# A nanobody against the quinol monooxygenase YgiN

The nanobody covers a mostly helical surface of the quinol monooxygenase YgiN from Bacteroidota. Two helical stretches, part of a strand and a short loop make up the site, which mixes leucines, alanines and an isoleucine with polar side chains.

Target sequence: MAQQTIVRIVAQATVEPSDWDAFRAMVRETKEIVAREGHERVLTHACYCDPATFQCLIVEAYANEAALLAHLQLIQPLSEKYRVNWQINRLDLLGPYSNETLAALTGNMDEGAWAHYEIQVPTE

Starting nanobody sequence: EVQLVESGGGLVQPGRSLTLSCAASGFAVSDYLTGWYRQAPGKQRELVAAIVDESTLYADSVKGRFTISRDNAKNSIYLQMNSLRPEDTALYYCAAAENFFGRHYWGQGTQVTVSS

Predicted complex (target, then binder):
Amino acid sequence: MAQQTIVRIVAQATVEPSDWDAFRAMVRETKEIVAREGHERVLTHACYCDPATFQCLIVEAYANEAALLAHLQLIQPLSEKYRVNWQINRLDLLGPYSNETLAALTGNMDEGAWAHYEIQVPTE
Amino acid sequence: EVQLVESGGGLVQPGRSLTLSCAASGFAVSDYLTGWYRQAPGKQRELVAAIVDESTLYADSVKGRFTISRDNAKNSIYLQMNSLRPEDTALYYCAAAENFFGRHYWGQGTQVTVSS
Repeated sequence: MAQQTIVRIVAQATVEPSDWDAFRAMVRETKEIVAREGHERVLTHACYCDPATFQCLIVEAYANEAALLAHLQLIQPLSEKYRVNWQINRLDLLGPYSNETLAALTGNMDEGAWAHYEIQVPTE
Repeated sequence: EVQLVESGGGLVQPGRSLTLSCAASGFAVSDYLTGWYRQAPGKQRELVAAIVDESTLYADSVKGRFTISRDNAKNSIYLQMNSLRPEDTALYYCAAAENFFGRHYWGQGTQVTVSS
């Protein structure tokens, strides 16, 4: 029921080593933004990193596609502020995304760098 | 060098139309996620419309009234704004990025003011 609107992101990324401190500052400011967005809109937002390899896994969940898009708009200025060099190596999009949103999120990504899994395996 | 130059803003009466233009250089508009954002005084910048490949995306507040389009030969994107309302008053920015997660490039903005 409520889970049928939830959209999720799992992203694997590599951060340029010289930008590591800037990346951590950007993540910290993102947490402040997420707190203002509230639990009813941003259900999960966590960044896990291995500082030995500068590899990160970012796990996100939003109440619906509109909440995801609103979040992306709110954090967009941070890319100009911190100018972190990082690459998303893999992007997995889970849940009921519209085709328009899929195209916008994955535009210009190589075919093997992303996938969409629309259906959650039912537990009923 | 990526450059985006907006034009077409101005003062118009409610119910009228405007077309915004954005001339791009340093990249091909066909290869990028491009779009229009707006920022009203005291508010945060918000996405108005975006176009990538053959897909378009609109903010709910403008659906049915605004149309984004792209001219690859002129390396430009456009925003047709119909049935303008006072709440559409804002500084409108053209933007481009490889994808939503990447660095965004911005123009200087063009002012749209809708008032009697």

Every statement about binding here, like every structure, comes from computation and not from measurement. Residues are numbered sequentially along each chain, without an antibody numbering scheme.

At the start, the binder's third variable loop, CDR3, sets F100 and F101 against a hydrophobic patch that includes target L72, I88 and L105. In CDR2, binder V52 rests on target A103, while the framework meets target Q73, Q76 and E80. All mutations are in the binder, and each mutant is made from and compared with the running best, initially this starting design.

Mutant 1. L33D/F101W sharply decreases predicted affinity. Binder L33 in CDR1 originally grazes target A104 and N108, while F101 nestles among target I9, L72, I88, L91 and L105. The mutant cannot be placed reliably on the target. Either a charge near a nonpolar surface or an oversized ring could be responsible, and neither mutation is kept.

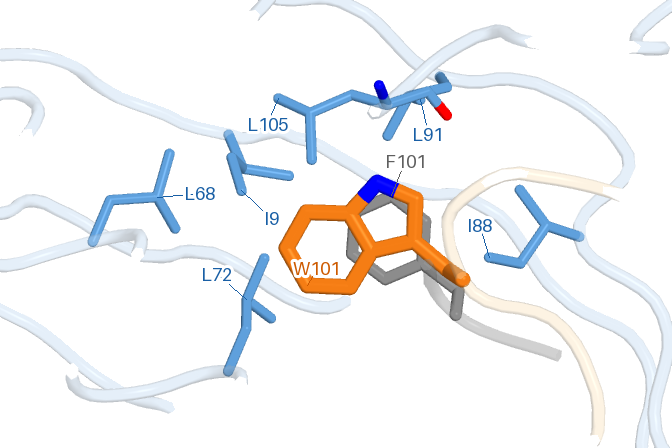
F101W laid onto the earlier design's pose, with the old side chain gray, the new one orange, and target I9, L68, L72, I88, L91 and L105 blue. In every panel, a dashed line is a polar contact in that particular model; the text counts only contacts that most of the models share.

Mutant 2. With T56Y, predicted affinity again decreases greatly. This CDR2 threonine only brushes target E100, yet the tyrosine version has no dependable modelled position. So slight a contact does not explain the loss. The starting design remains the running best.

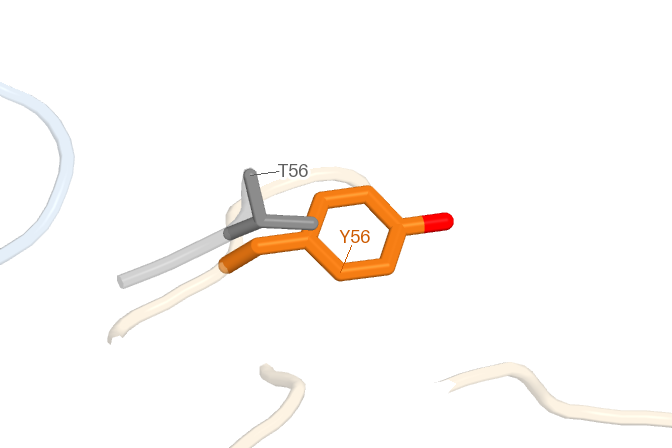
T56Y, with no target residue close enough to be drawn.

Mutant 3. G102R brings a large increase in predicted affinity and becomes the running best. The CDR3 glycine has no steady partner, whereas arginine hydrogen-bonds to the backbone of target W86 in the strand. Its long side chain, tipped with hydrogen-bond donors, is well suited to reaching a backbone carbonyl. Binder S55, E98 and N99 also gain packing, although F100 loses target L72 and W106 loses target E80.

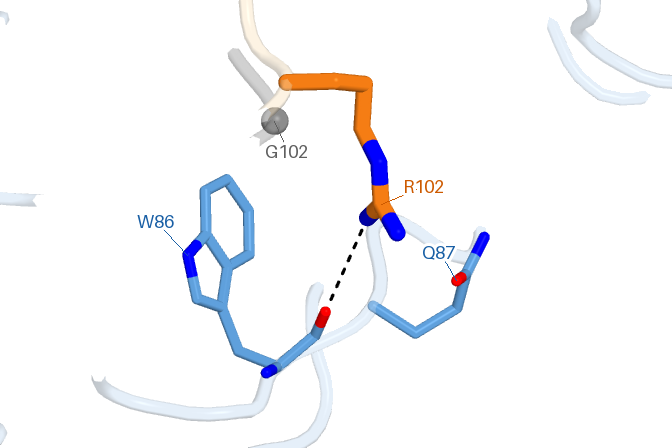
G102R beside target W86 and Q87.

Mutant 4. F100L/H104F leaves predicted affinity about the same. In CDR3, leucine preserves the contacts with target A104 and L105 and trades target L69 for L72, while the new F104 lies against target Q76 as histidine does. Binder Q44 and L57 lose contacts elsewhere. Two neutral mutations and two opposing ones would look alike here, and the pair is not carried forward.

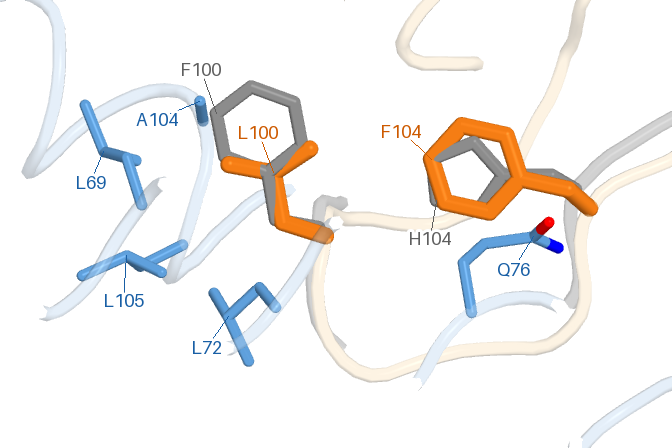
F100L/H104F with target L69, L72, Q76, A104 and L105.

Mutant 5. Predicted affinity decreases steeply with N99S/F100W, and no reliable complex emerges. In the running best, binder N99 packs against target L105 and G107 and hydrogen-bonds to the latter's backbone. Serine may be too short for that bond, or tryptophan too large for the space beside target L69, A104 and L105.

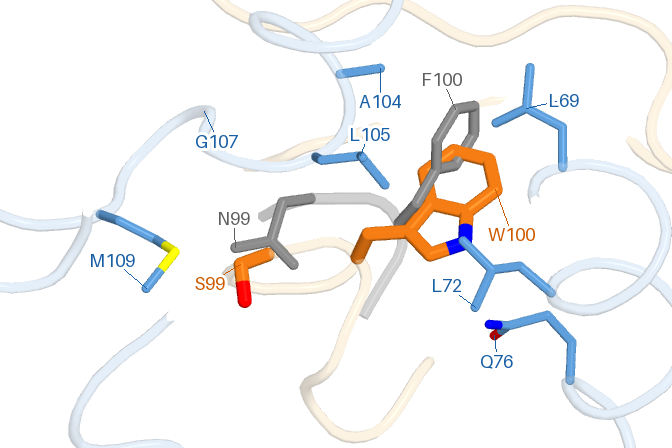
N99S/F100W among target residues including L69, L72, A104, L105 and G107.

Mutant 6. R102A causes a large decrease in predicted affinity. Alanine cannot make the hydrogen bond to target W86, and binder N99 also loses its bond to target G107 and its packing on target L105. Together with mutant 3, this suggests that arginine both anchors itself and helps seat the neighbouring part of CDR3.

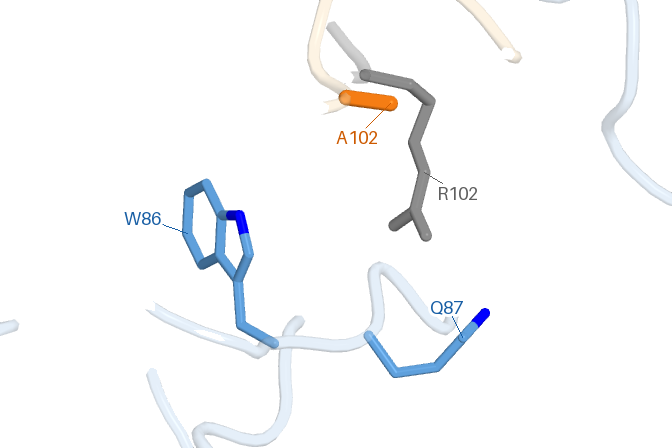
R102A beside target W86 and Q87.

Mutant 7. F100G also decreases predicted affinity heavily, leaving the binding geometry uncertain. Glycine removes the ring that touches target L69, A104 and L105. It could in principle keep the backbone hydrogen bond to target A104, but lost packing and added flexibility probably make that arrangement harder to hold.

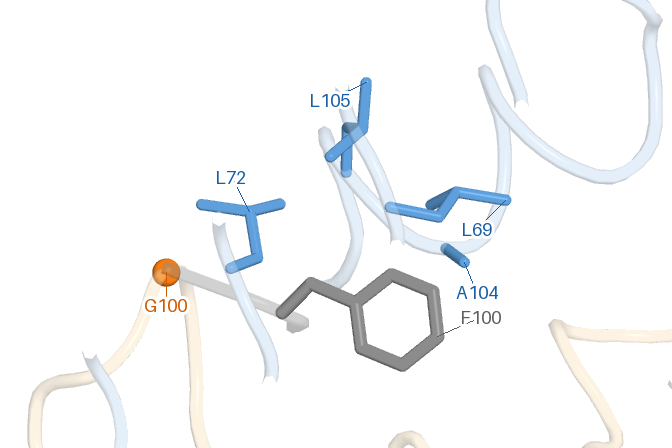
F100G laid onto the earlier design's pose, with target L69, L72, A104 and L105.

Mutant 8. F100L alone increases predicted affinity and joins G102R in the running best. Leucine gives up target L69 but retains the packing on target A104 and L105 and the backbone bond to A104. Binder R103 gains a contact with target S79, while S55 and E98 lose some packing. A smaller hydrophobic side chain may settle more comfortably here, and the comparison with mutant 4 implies that H104F offsets this benefit.

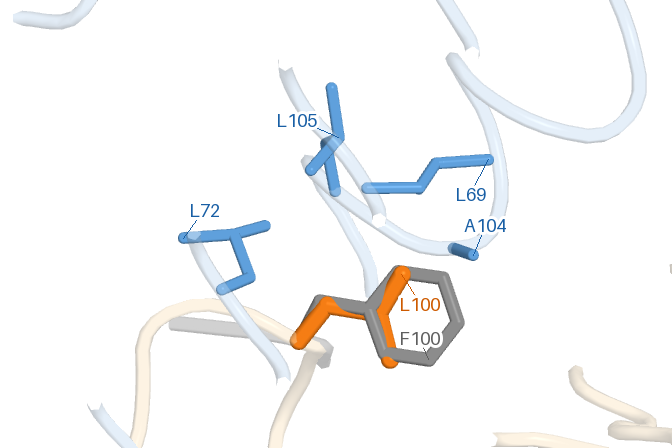
F100L with target L69, L72, A104 and L105.

Mutant 9. S55Y/T56K makes little difference to predicted affinity and is not kept. In CDR2, tyrosine lies against target N99, E100 and A103, which serine only skims. Lysine stays at the margin of target E100 and forms no salt bridge. Gains elsewhere come with losses, including the hydrogen bond from binder H104 to target Q76, so the changes may cancel.

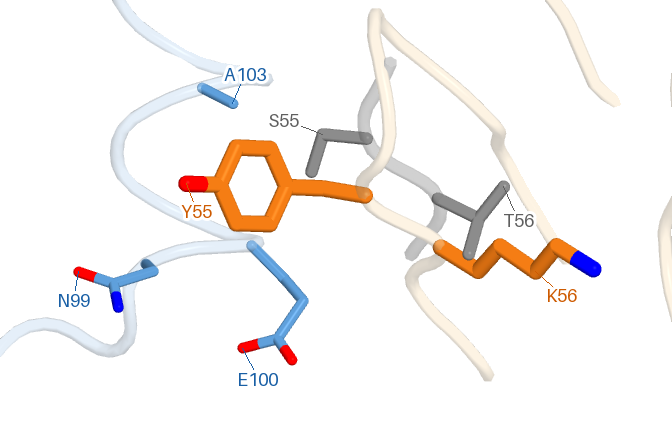
S55Y/T56K beside target N99, E100 and A103.

Mutant 10. Predicted affinity decreases with V52T. Threonine has nearly the shape of valine but replaces a methyl with a hydroxyl, and the packing on target A103 dwindles to a light touch. Binder R103 also loses target S79. The target's alanine methyl appears to prefer a nonpolar partner.

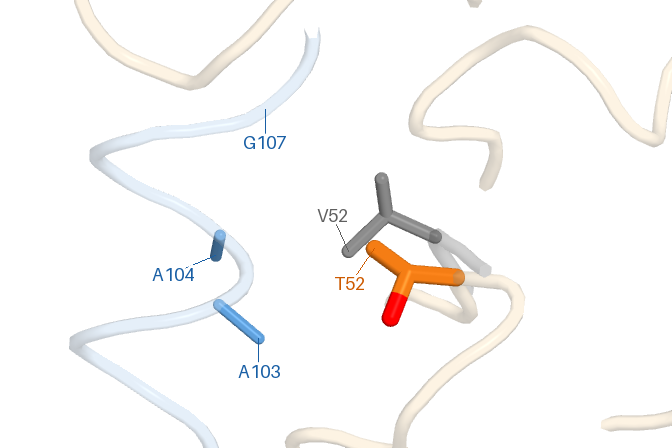
V52T near target A103, A104 and G107.

Mutant 11. L100Y produces a large decrease in predicted affinity. Tyrosine keeps leucine's contacts and adds target L72, but binder F101 loses its own contact with that residue. The hydroxyl-bearing ring may disturb its neighbour or be costly to bury, although the contacts alone do not account for so large a loss.

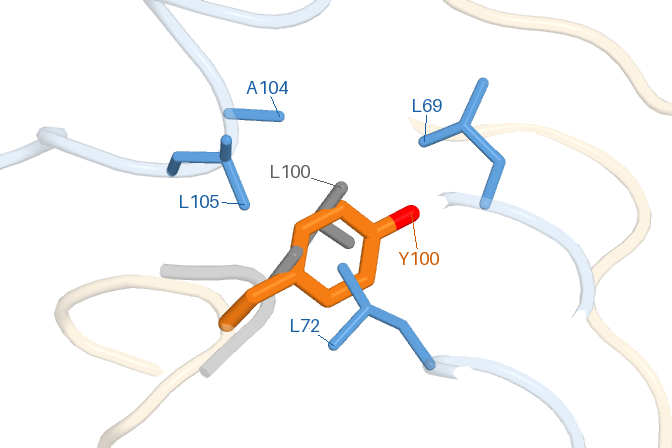
L100Y with target L69, L72, A104 and L105.

Mutant 12. V52I/F101L increases predicted affinity, and both mutations enter the running best. Isoleucine, one carbon larger than valine, keeps target A103 and reaches target G107. Leucine at 101 lets go of target I9 but still meets target L72, I88, L91 and L105. Longer reach in CDR2, an easier fit in CDR3 or both could explain the gain.

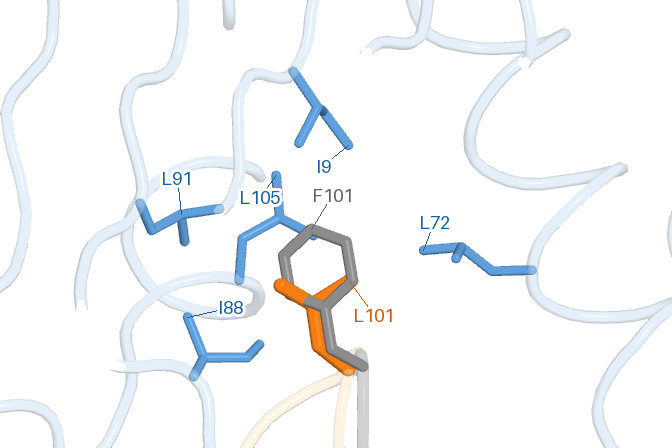
F101L among target I9, L72, I88, L91 and L105.

Mutant 13. With D31Q/R102L, predicted affinity decreases. Binder position 31 in CDR1 bonds to target N108 through its backbone, and glutamine preserves this. Leucine at 102 exchanges the hydrogen bond to target W86 for packing on target I88. That exchange is the likelier cause given mutant 6, though D31Q is not tested alone.

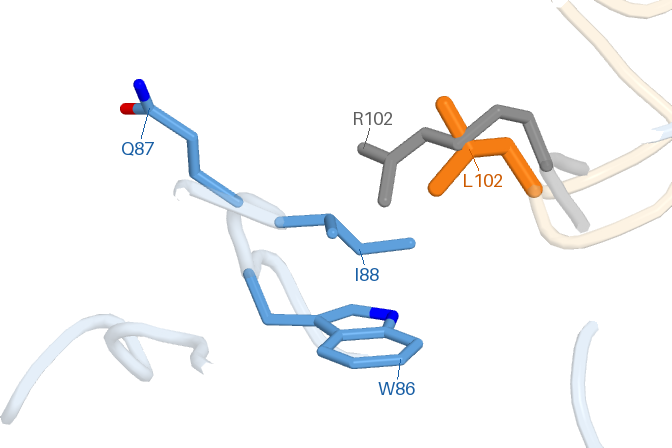
R102L beside target W86, Q87 and I88.

Mutant 14. N99V decreases predicted affinity severely, and the model finds no convincing placement. Valine cannot reproduce the asparagine side chain's hydrogen bond to the backbone of target G107, and its branched shape may fit poorly against target L105. This CDR3 position seems to depend on the amide.

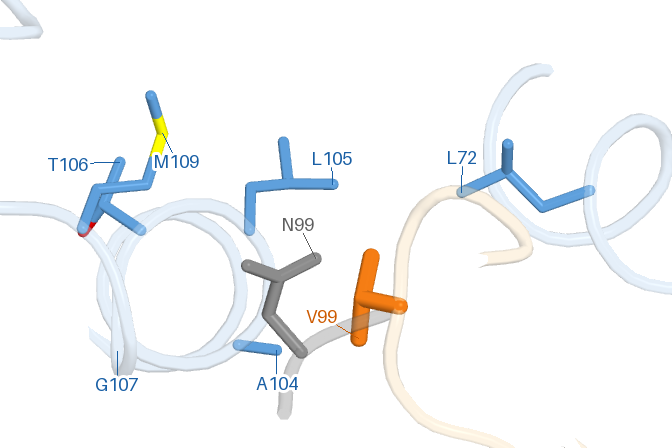
Binder N99V near target residues including A104, L105, T106 and G107.

Mutant 15. Predicted affinity is essentially unchanged by S55N. Asparagine packs on target A103, where serine makes only glancing contact with target N99, E100 and A103. A little extra contact at this edge apparently adds nothing useful, and serine stays.

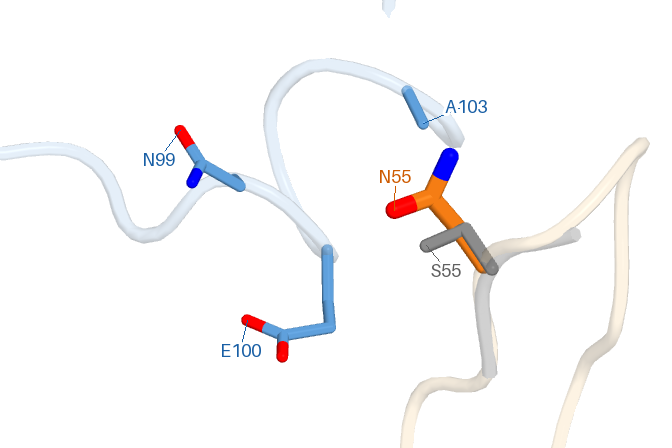
S55N beside target N99, E100 and A103.

Mutant 16. S55W decreases predicted affinity. Tryptophan covers target N99, E100 and A103, but binder I52 loses target G107. Because tyrosine covers the same residues without a net penalty in mutant 9, the larger ring may be nudging CDR2 out of position.

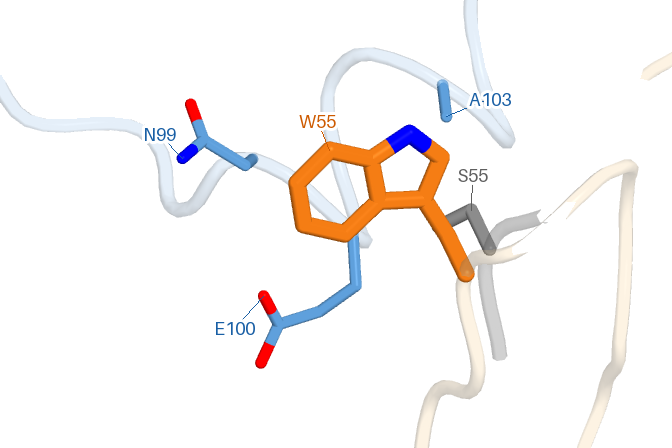
S55W beside target N99, E100 and A103.

Mutant 17. A large decrease in predicted affinity follows E98D, with no trustworthy bound arrangement. Binder E98 in CDR3 hydrogen-bonds to target N108 through its backbone, which aspartate shares along with the negative charge. That contact therefore does not explain the result, though the shorter side chain might alter the loop's conformation.

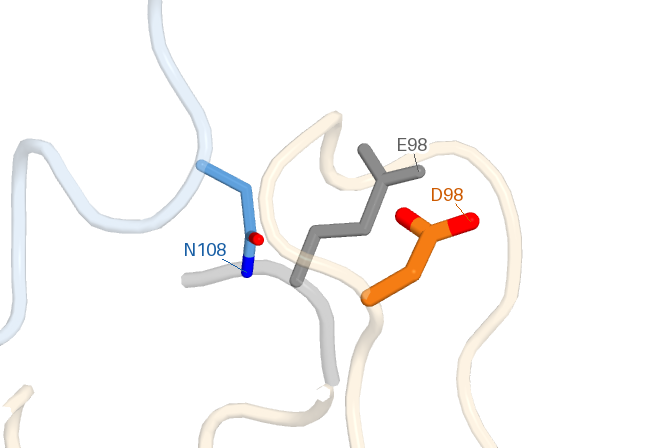
E98D laid onto the earlier design's pose, with target N108.

Mutant 18. I52V/H104F decreases predicted affinity. Valine keeps target A103 but no longer reaches target G107, and phenylalanine rests on target Q76 without histidine's hydrogen bond. Each mutation removes an interaction, so either or both may contribute.

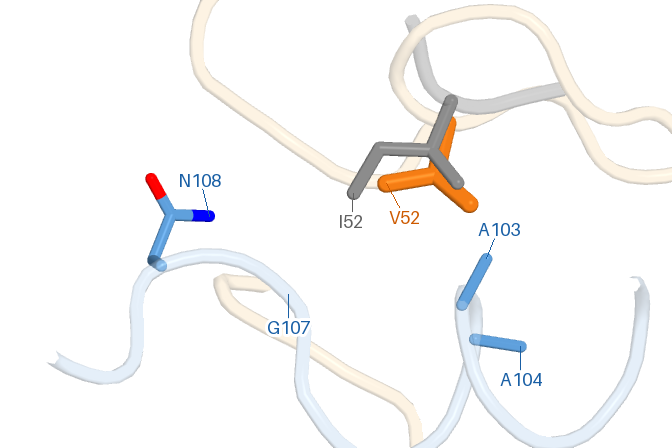
I52V near target A103, A104, G107 and N108.

Mutant 19. For L100V, predicted affinity decreases greatly. Valine retains the packing on target A104 and L105 and the backbone bond, and even adds target L72, so the contacts offer no clear reason. Branching closer to the backbone than in leucine may strain the loop.

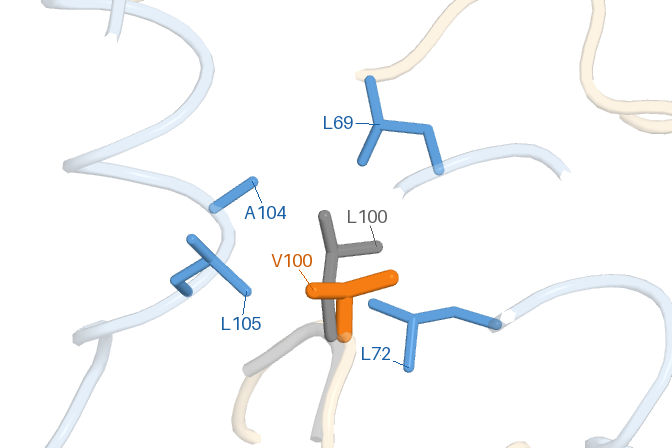
L100V with target L69, L72, A104 and L105.

The best design overall is mutant 12, which carries V52I/F100L/F101L/G102R relative to the start. Its predicted affinity is far higher than that of the starting design, and its interface is modelled with confidence.

Final nanobody sequence: EVQLVESGGGLVQPGRSLTLSCAASGFAVSDYLTGWYRQAPGKQRELVAAIIDESTLYADSVKGRFTISRDNAKNSIYLQMNSLRPEDTALYYCAAAENLLRRHYWGQGTQVTVSS

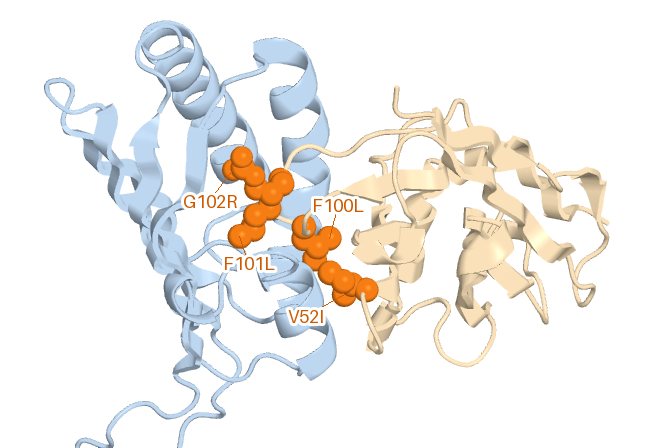
The whole final complex, with the target pale blue, the binder pale orange and the side chains that differ from the start as orange spheres.

Against this target, the predictions favor a CDR3 with a hydrophobic centre flanked by hydrogen bonds to the target's backbone. Binder L100 and L101 cover target L72, I88, L91, A104 and L105, while binder N99 bonds to target G107 and binder R102 to target W86. Leucine is the best residue tried at 100, whereas L101 is supported only in combination with I52. Around this core, the predictions favor a nonpolar side chain at binder 52 against target A103, glutamate at 98, and probably histidine at 104 facing target Q76.

They argue against glycine, valine or tyrosine at binder 100, replacing the amide at 99 or the arginine at 102, shortening E98, and placing threonine at 52, tryptophan at 55 or tyrosine at 56. Extra contact from binder 55 brings no predicted gain, so fit in the core appears to matter more than covering additional surface.